# Side-chain replacements in a minibinder against an Actinomycetes mRNA interferase

The site on this mRNA interferase from Actinomycetes mixes an exposed strand edge, small nonpolar patches and closely spaced charges of both signs. A binder has to pair with the backbone and cover the nonpolar surface while making up for the water it displaces from charged groups. All structures and binding outcomes here come from computation, and none is measured.

Target sequence: MRARMPLSGIARSETESLMRRGDIHLVDLEPATGSEANKVRPAVIVSNNAANLSVESHGRGVVTVVPLTSNTSRVLTFQALLRAAESGLSRDSKAQCEQVRAVSLDRVLKRVGTVPRQRMAEIDTALRRHLAL

Starting minibinder, 83 residues: DDDEMEVRIDRKKLEPALRGMIRYLRRNPRISPAEFRAFLRKGRKIIRKKFKDPEKAEIAFDRFARKARRVAREAREAAERAQ

Computed backbone of the complex, before any changes:
Amino acid sequence: MRARMPLSGIARSETESLMRRGDIHLVDLEPATGSEANKVRPAVIVSNNAANLSVESHGRGVVTVVPLTSNTSRVLTFQALLRAAESGLSRDSKAQCEQVRAVSLDRVLKRVGTVPRQRMAEIDTALRRHLAL
Amino acid sequence: DDDEMEVRIDRKKLEPALRGMIRYLRRNPRISPAEFRAFLRKGRKIIRKKFKDPEKAEIAFDRFARKARRVAREAREAAERAQ
Repeated sequence: MRARMPLSGIARSETESLMRRGDIHLVDLEPATGSEANKVRPAVIVSNNAANLSVESHGRGVVTVVPLTSNTSRVLTFQALLRAAESGLSRDSKAQCEQVRAVSLDRVLKRVGTVPRQRMAEIDTALRRHLAL
Repeated sequence: DDDEMEVRIDRKKLEPALRGMIRYLRRNPRISPAEFRAFLRKGRKIIRKKFKDPEKAEIAFDRFARKARRVAREAREAAERAQ
């Protein structure tokens, strides 16, 4: 009889997933080539939770993210401002929805914050605007 | 760097040491949970030795641990298919 093997990093349901839409994770956005350093930045998970759970359960796949920057001097219509007090981050930031991208699961690192519901609605609007949806 | 949220991790410090550890996992699909925990502790020790900044070390270890779990899972699955 084979012992039941827990799947590393797998949550039991969408509400218990380690990667949820609206969560902020550190993400490795650029693979190093040769001797270059990796750049790690916070990003908002924007892929749907059924997809996120599937990626977690299989231990492989892609997650869709929107990177954040602390450069908030100008916030465009395809961007959304996030206050530090709301997000759990140490500084105000903006979500750069024009830089939405897929990343492999291995690039999605620890969770460092979350986007409140109202601000997530603003990110949704910025994404629709940028993507003409 | 003008973005205070960006962290740079120098892969040259990590890649040679960790590549051998990842290769070991591929070759040892029957690693026990206890042995895997010890493997991760060893990786953490190597990473902390190479990085003076604790935040960079924590991020680098998080990346290593996630890759190690995936590789171990894939190796186990491949061995089960081969019987």

In the starting model, binder V7 and I9 form backbone hydrogen bonds with target V40 and N38. The loop before this strand meets target R41, S70 and R91, while the binder's third helix runs past target L26, L109, D106 and R60. Each candidate is made from, and compared with, the working design, the best one so far.

## M5L

M5L, in the binder's N-terminal loop, is predicted to be beneficial. Methionine lies against target P42, S70, L89, R91 and S93, and leucine keeps all of these except S93. Its branched, less flexible side chain may fill this partly nonpolar patch at a lower cost in conformational freedom. L5 enters the working design.

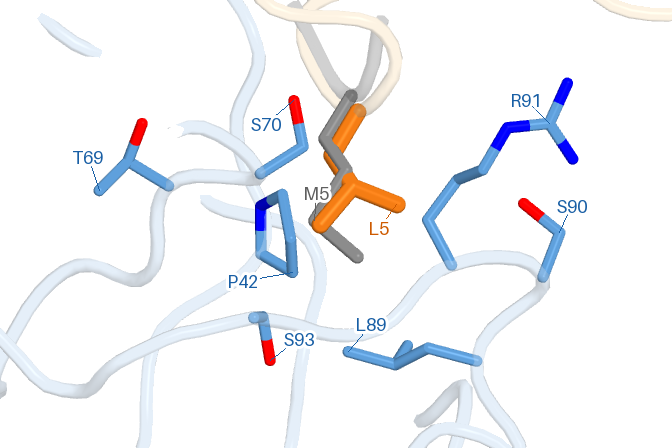
M5L beside target P42, S70, L89 and R91, with the old side chain gray, the new one orange and target residues blue. Throughout, dashed lines are the polar contacts of just the one model drawn; the text follows the consensus of the predictions, so the two can differ.

## V7Y/R69Y

With V7Y in the binder's strand and R69Y in its third helix, predicted affinity falls sharply. The candidate cannot be placed reliably on the target. Before the change, binder V7 pairs with the backbone of target V40, and binder R69 has no persistent partner. A bulky ring might crowd either location, but the effects cannot be separated. Neither replacement is kept.

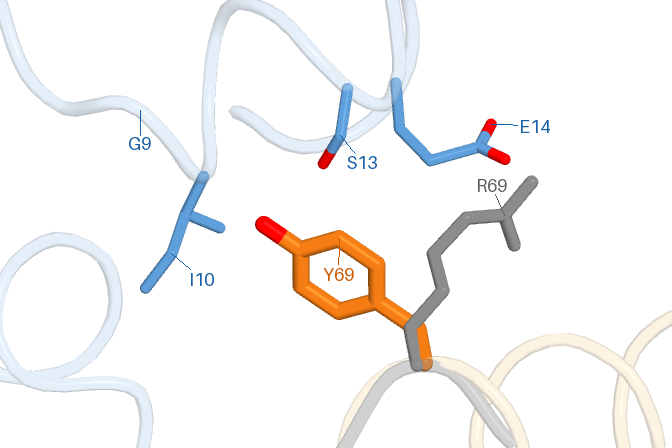
R69Y near target G9, I10, S13 and E14, with the variant laid onto the earlier design's pose.

## D62K

D62K, in the third helix, is predicted to be deleterious. Aspartate touches target L109 and hydrogen-bonds to the backbone of target K110. Lysine keeps only the L109 contact, and the binder shifts, losing the pairing of its I9 with target N38. Lysine's amine cannot accept a hydrogen bond as a carboxylate does, which may explain the result. D62 stays.

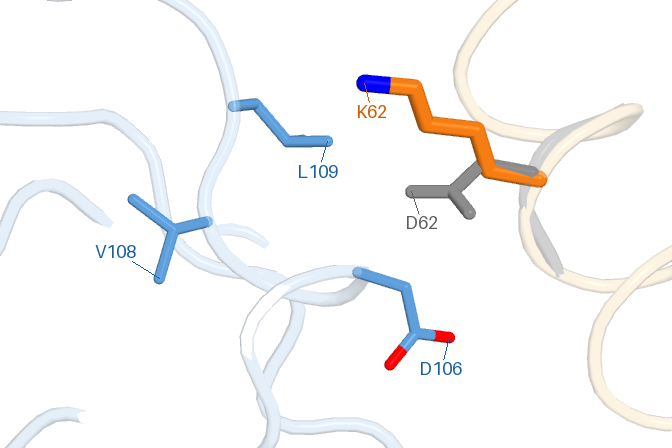
D62K with target D106, V108 and L109, the old binder laid onto the new pose.

## R11S/I59L

Predicted binding is weaker with R11S in the first helix and I59L in the third. Binder R11 touches and hydrogen-bonds to target N38, whereas serine bonds to the backbone of target E36. Leucine at binder position 59 keeps target L26 but trades V40 for L109. Either the shorter reach of serine or the different branching of leucine could be responsible, and both are set aside.

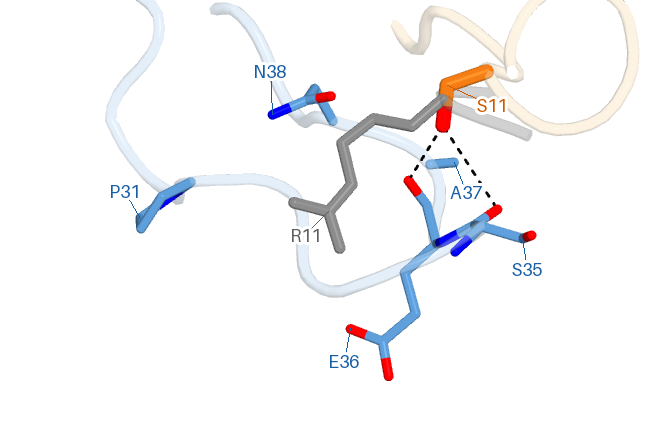
R11S with target P31, S35, E36, A37 and N38.

## P33E/R37E

The candidate carrying P33E/R37E, both in the second helix, is predicted to bind more tightly. Neither original residue has a steady target contact. Binder E33 now grazes target P6 and L7, and binder E37 just reaches target R4. Added negative charge plausibly suits the target's arginine-bearing N-terminal segment, although such light contacts cannot apportion the gain. Both glutamates are carried forward.

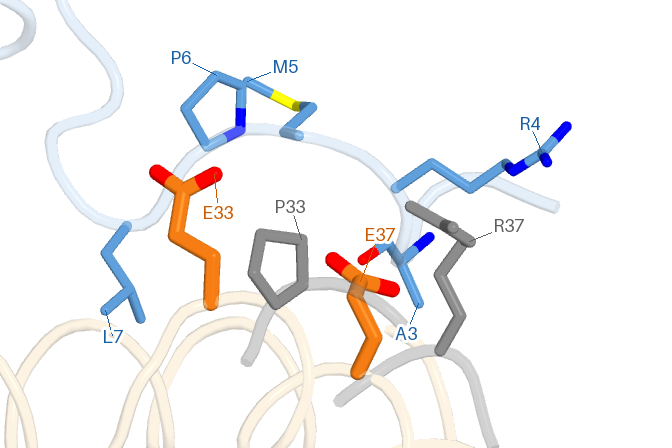
P33E and R37E with target residues A3 through L7.

## R63I

Predicted affinity rises with R63I in the third helix. Arginine forms salt bridges with target D28 and D106, but also sits close to the positive target R107. Isoleucine keeps only the contact with target L109, and binder K67 takes up a salt bridge with D106. Removing a repulsion while covering a leucine with hydrocarbon may outweigh the lost ion pairs. I63 is adopted.

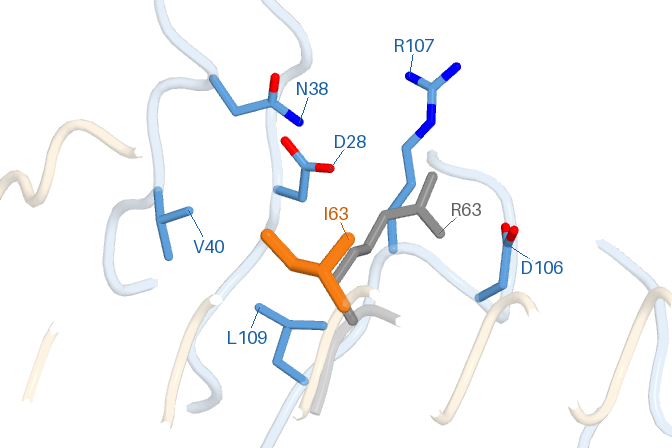
R63I among target D28, D106, R107 and L109.

## L5T/E77Q

L5T/E77Q, altering the N-terminal loop and the third helix, is predicted to be strongly deleterious. Threonine still touches target P42 and S70 but loses L89 and R91. Uncharged glutamine gives up the salt bridge between binder E77 and target R60. Nonpolar coverage and charge pairing disappear together, so neither alone can be blamed. The working design is unchanged.

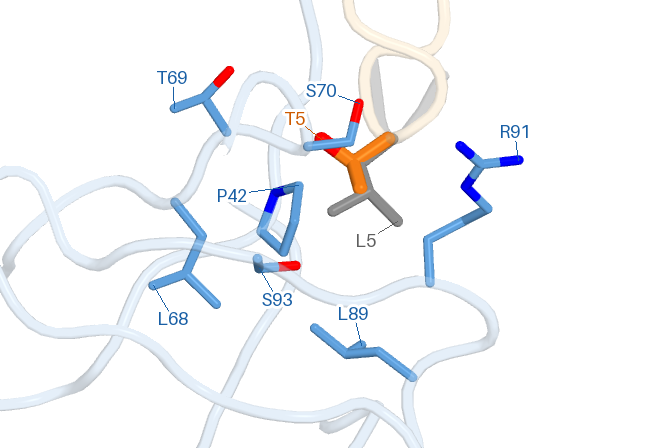
L5T with target P42, S70, L89 and R91.

## I59N

With I59N in the third helix, predicted binding is much weaker. Isoleucine rests against target L26 and V40, whereas the asparagine candidate yields no dependable binding arrangement. These hydrocarbon side chains offer an amide no hydrogen bonds to replace those it makes with water, a likely reason for the loss. I59 is retained.

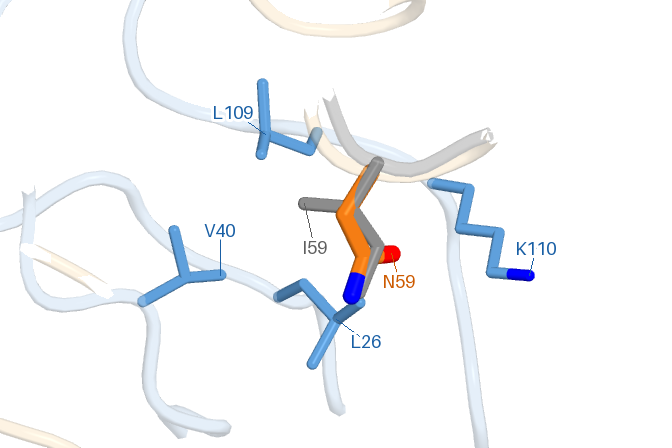
I59N near target L26, V40, L109 and K110, with the variant laid onto the earlier design's pose.

## E6Q

E6Q, just before the binder's strand, is predicted to be neutral. Glutamate and glutamine both lie along target K39 and R41. Despite these positive neighbours, the glutamate makes no salt bridge, so its shape may matter more than its charge. The working design keeps E6.

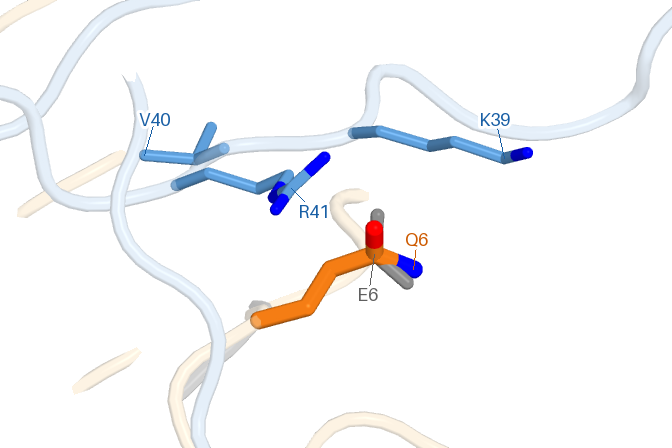
E6Q with target K39, V40 and R41.

## L5G

Predicted affinity falls with L5G in the N-terminal loop. Leucine's contacts with target P42, S70, L89 and R91 give way to a backbone hydrogen bond with S70. Glycine has no side chain to cover the patch and probably loosens the loop as well. L5 stays.

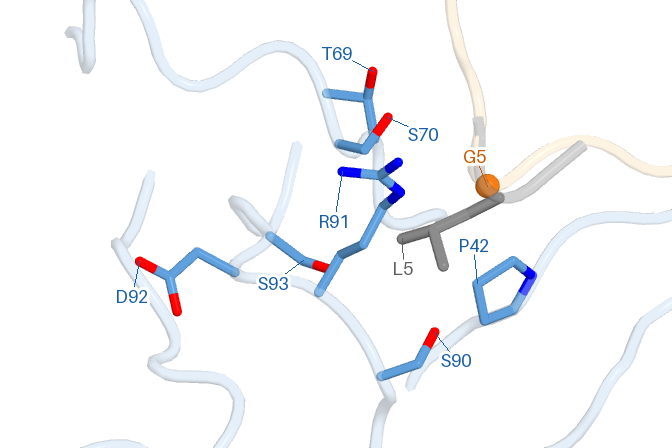
L5G with target P42, S70, R91 and S93.

## E37R

E37R restores the original second-helix residue and leaves predicted binding about the same. In the working design, binder E37 forms a salt bridge with target R4, while arginine finds no lasting partner. The bridge therefore seems dispensable, which suggests that P33E supplies more of the earlier joint gain. E37 remains.

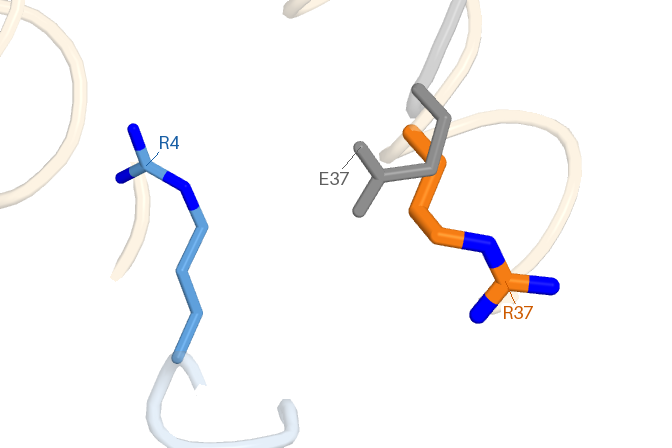
E37R beside target R4.

## E37D

Predicted affinity is essentially unchanged by E37D at the same helix position. The shorter aspartate preserves the salt bridge with target R4. Since either acid or an arginine fares similarly here, this position appears tolerant of both length and charge. The replacement is not taken up.

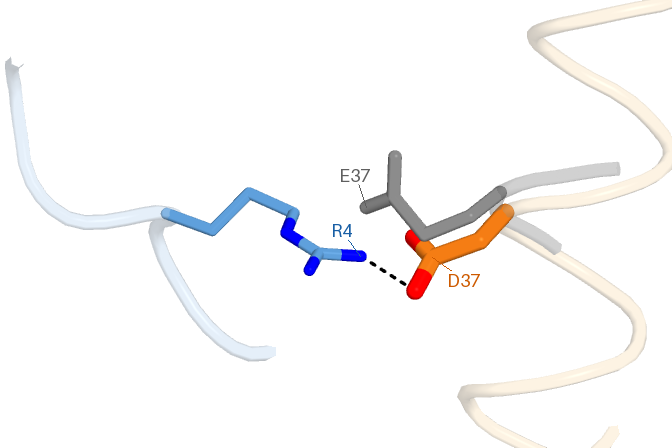
E37D beside target R4.

## R11K

R11K, in the first helix, is predicted to be neutral. In the current model, arginine only brushes target P31, E36, A37 and N38. Lysine settles against target A32, E36, A37 and N38, with a backbone hydrogen bond to E36. Both side chains are long and positive, and the closer contact brings no evident advantage. R11 is kept.

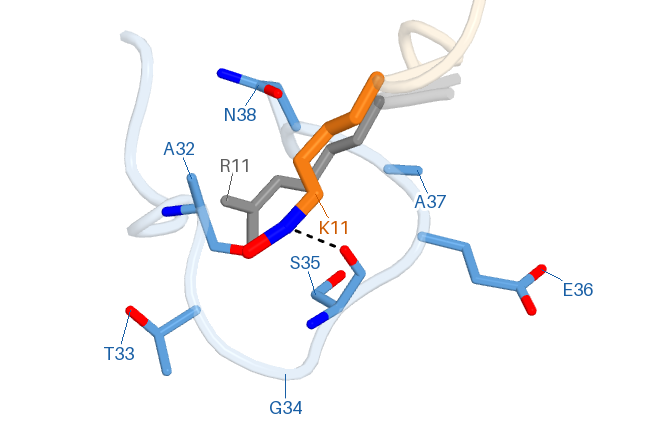
R11K along target residues A32 through N38.

## L5Q

The L5Q candidate, changed in the N-terminal loop, is predicted to bind more weakly. Glutamine retains target P42 and S70 and gains a hydrogen bond to S93, but loses leucine's contacts with L89 and R91. A polar tip apparently cannot make up for nonpolar coverage, consistent with the glycine result. Leucine remains in place.

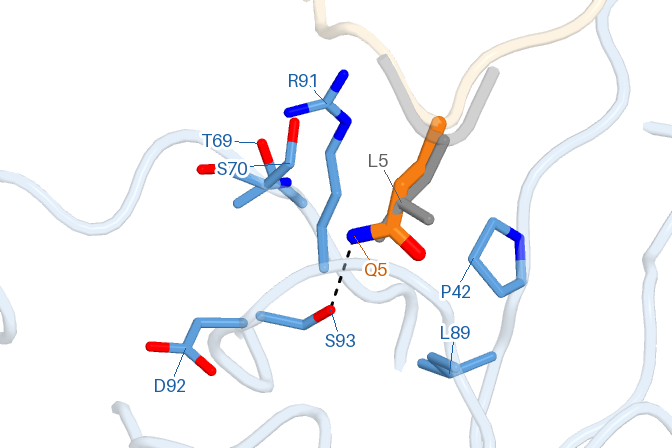
L5Q with target P42, S70, L89, R91 and S93.

## R11P/K67N

Predicted affinity drops steeply with R11P in the first helix and K67N in the third. Proline exchanges arginine's light loop contacts for packing against target A32 and A37. Asparagine loses the salt bridge from binder K67 to target D106, and binder R70 no longer rests against that aspartate. Proline's backbone constraint, the lost charge or both could account for this. Neither is carried forward.

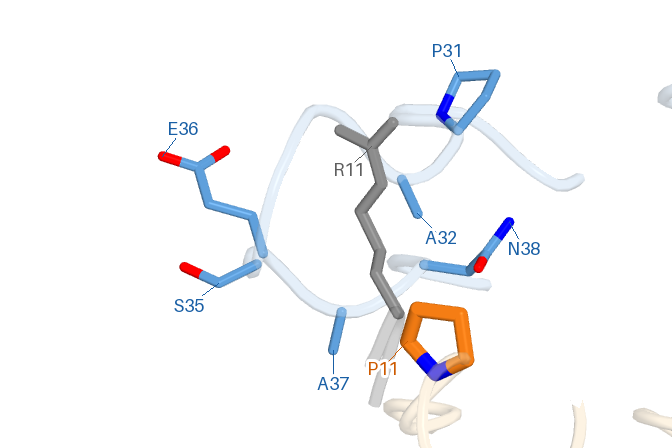
R11P with target P31, A32, E36, A37 and N38.

## R69E

Predicted binding is stronger with R69E in the third helix. The binder's arginine sits near the like-charged target R4, and glutamate instead lies against that residue. Binder E33 also gains a salt bridge with R4 and binder F36 gains contact with it, although binder R66 loses its hold on target V108. Charge reversal probably lets the target's N-terminal segment approach more closely. E69 joins the working design.

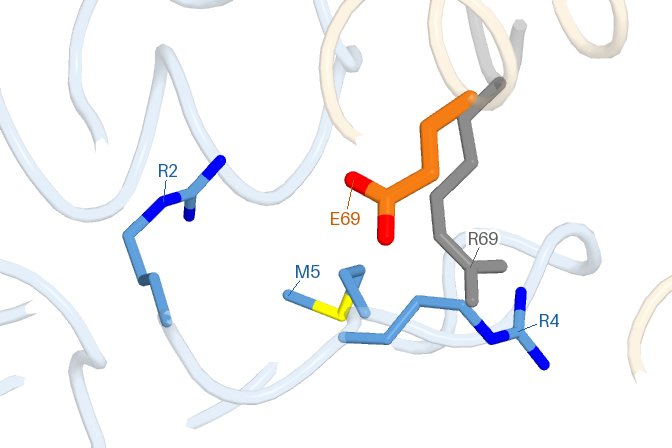
R69E with target R2, R4 and M5.

## R8N

R8N, in the binder's strand, is predicted to be neutral. Arginine touches target A37 but lies near the positive target K39, while asparagine only skims A37, N38 and K39. Relief of repulsion may be offset by lost packing. The working design retains R8.

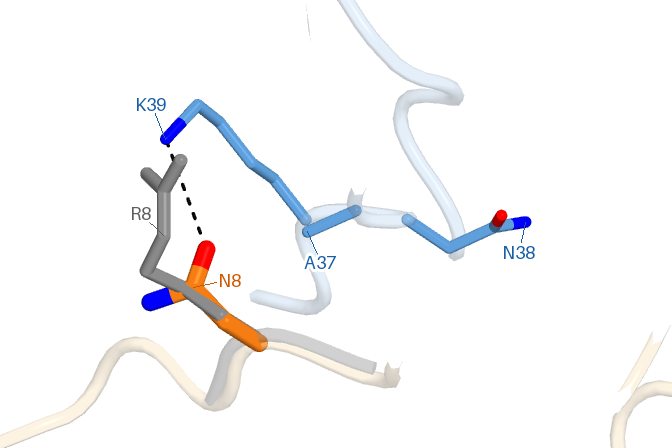
R8N with target A37, N38 and K39.

## F61I

F61I, in the third helix, makes little difference to predicted affinity. Phenylalanine contacts target M1, and the smaller isoleucine has no stable target contact. A chain terminus is often mobile, so this interaction may be worth little. F61 stays.

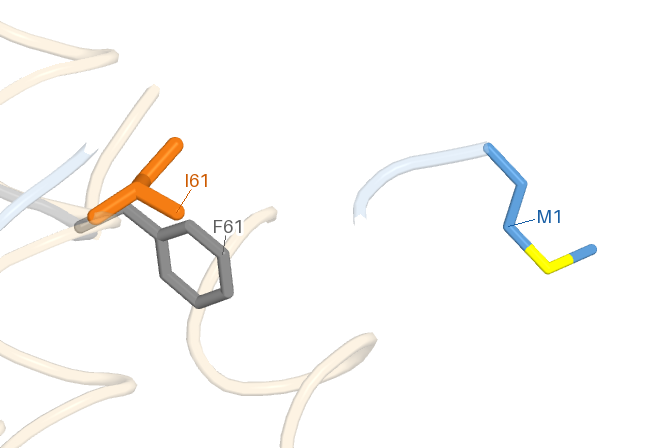
F61I beside target M1.

## The resulting design

The best design overall carries M5L/P33E/R37E/R63I/R69E. It is predicted to bind far more tightly than the starting design, and its interface is modelled with confidence.

Final sequence: DDDELEVRIDRKKLEPALRGMIRYLRRNPRISEAEFEAFLRKGRKIIRKKFKDPEKAEIAFDIFARKAERVAREAREAAERAQ

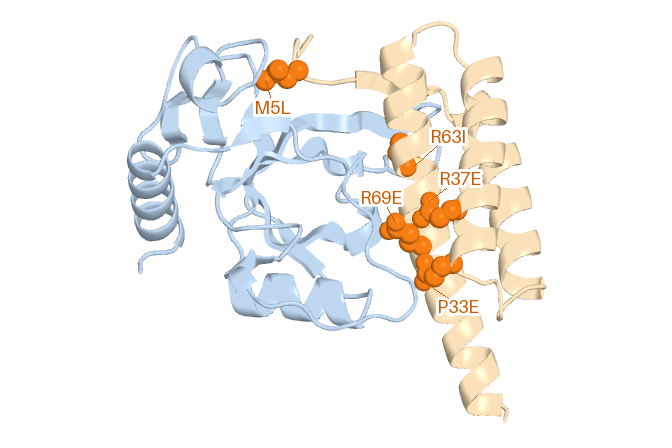
The whole final complex, with the target pale blue, the binder pale orange and side chains that differ from the start as orange spheres.

## What this target wants from a binder

The predictions favor nonpolar side chains at binder positions 5, 59 and 63. Leucine at 5 covers target P42, S70 and R91, with L89 in some models, and outperforms methionine, glutamine and glycine. Isoleucine at 59 covers target L26 and V40, where asparagine is very costly. At 63, isoleucine against target L109 is preferred to arginine near target R107. The final model also preserves the backbone pairing of binder V7 and I9 with target V40 and N38.

Around these contacts, the predictions favor acidic residues facing the target's N-terminal segment, most clearly binder E69 and probably E33, along with binder D62 at the backbone of target K110. Binder K67 and R70 pair with target D106, and binder E77 with target R60, although no single replacement tests those bridges. Binder positions 6, 8, 37 and 61 tolerate the alternatives tried, and 11 accepts lysine.

The changes to avoid are a polar residue or glycine at binder position 5, a polar residue at 59, and positive charge at 62, 63 or 69. The pairs V7Y/R69Y, R11S/I59L, L5T/E77Q and R11P/K67N are also predicted to weaken binding, with the share of each member unresolved.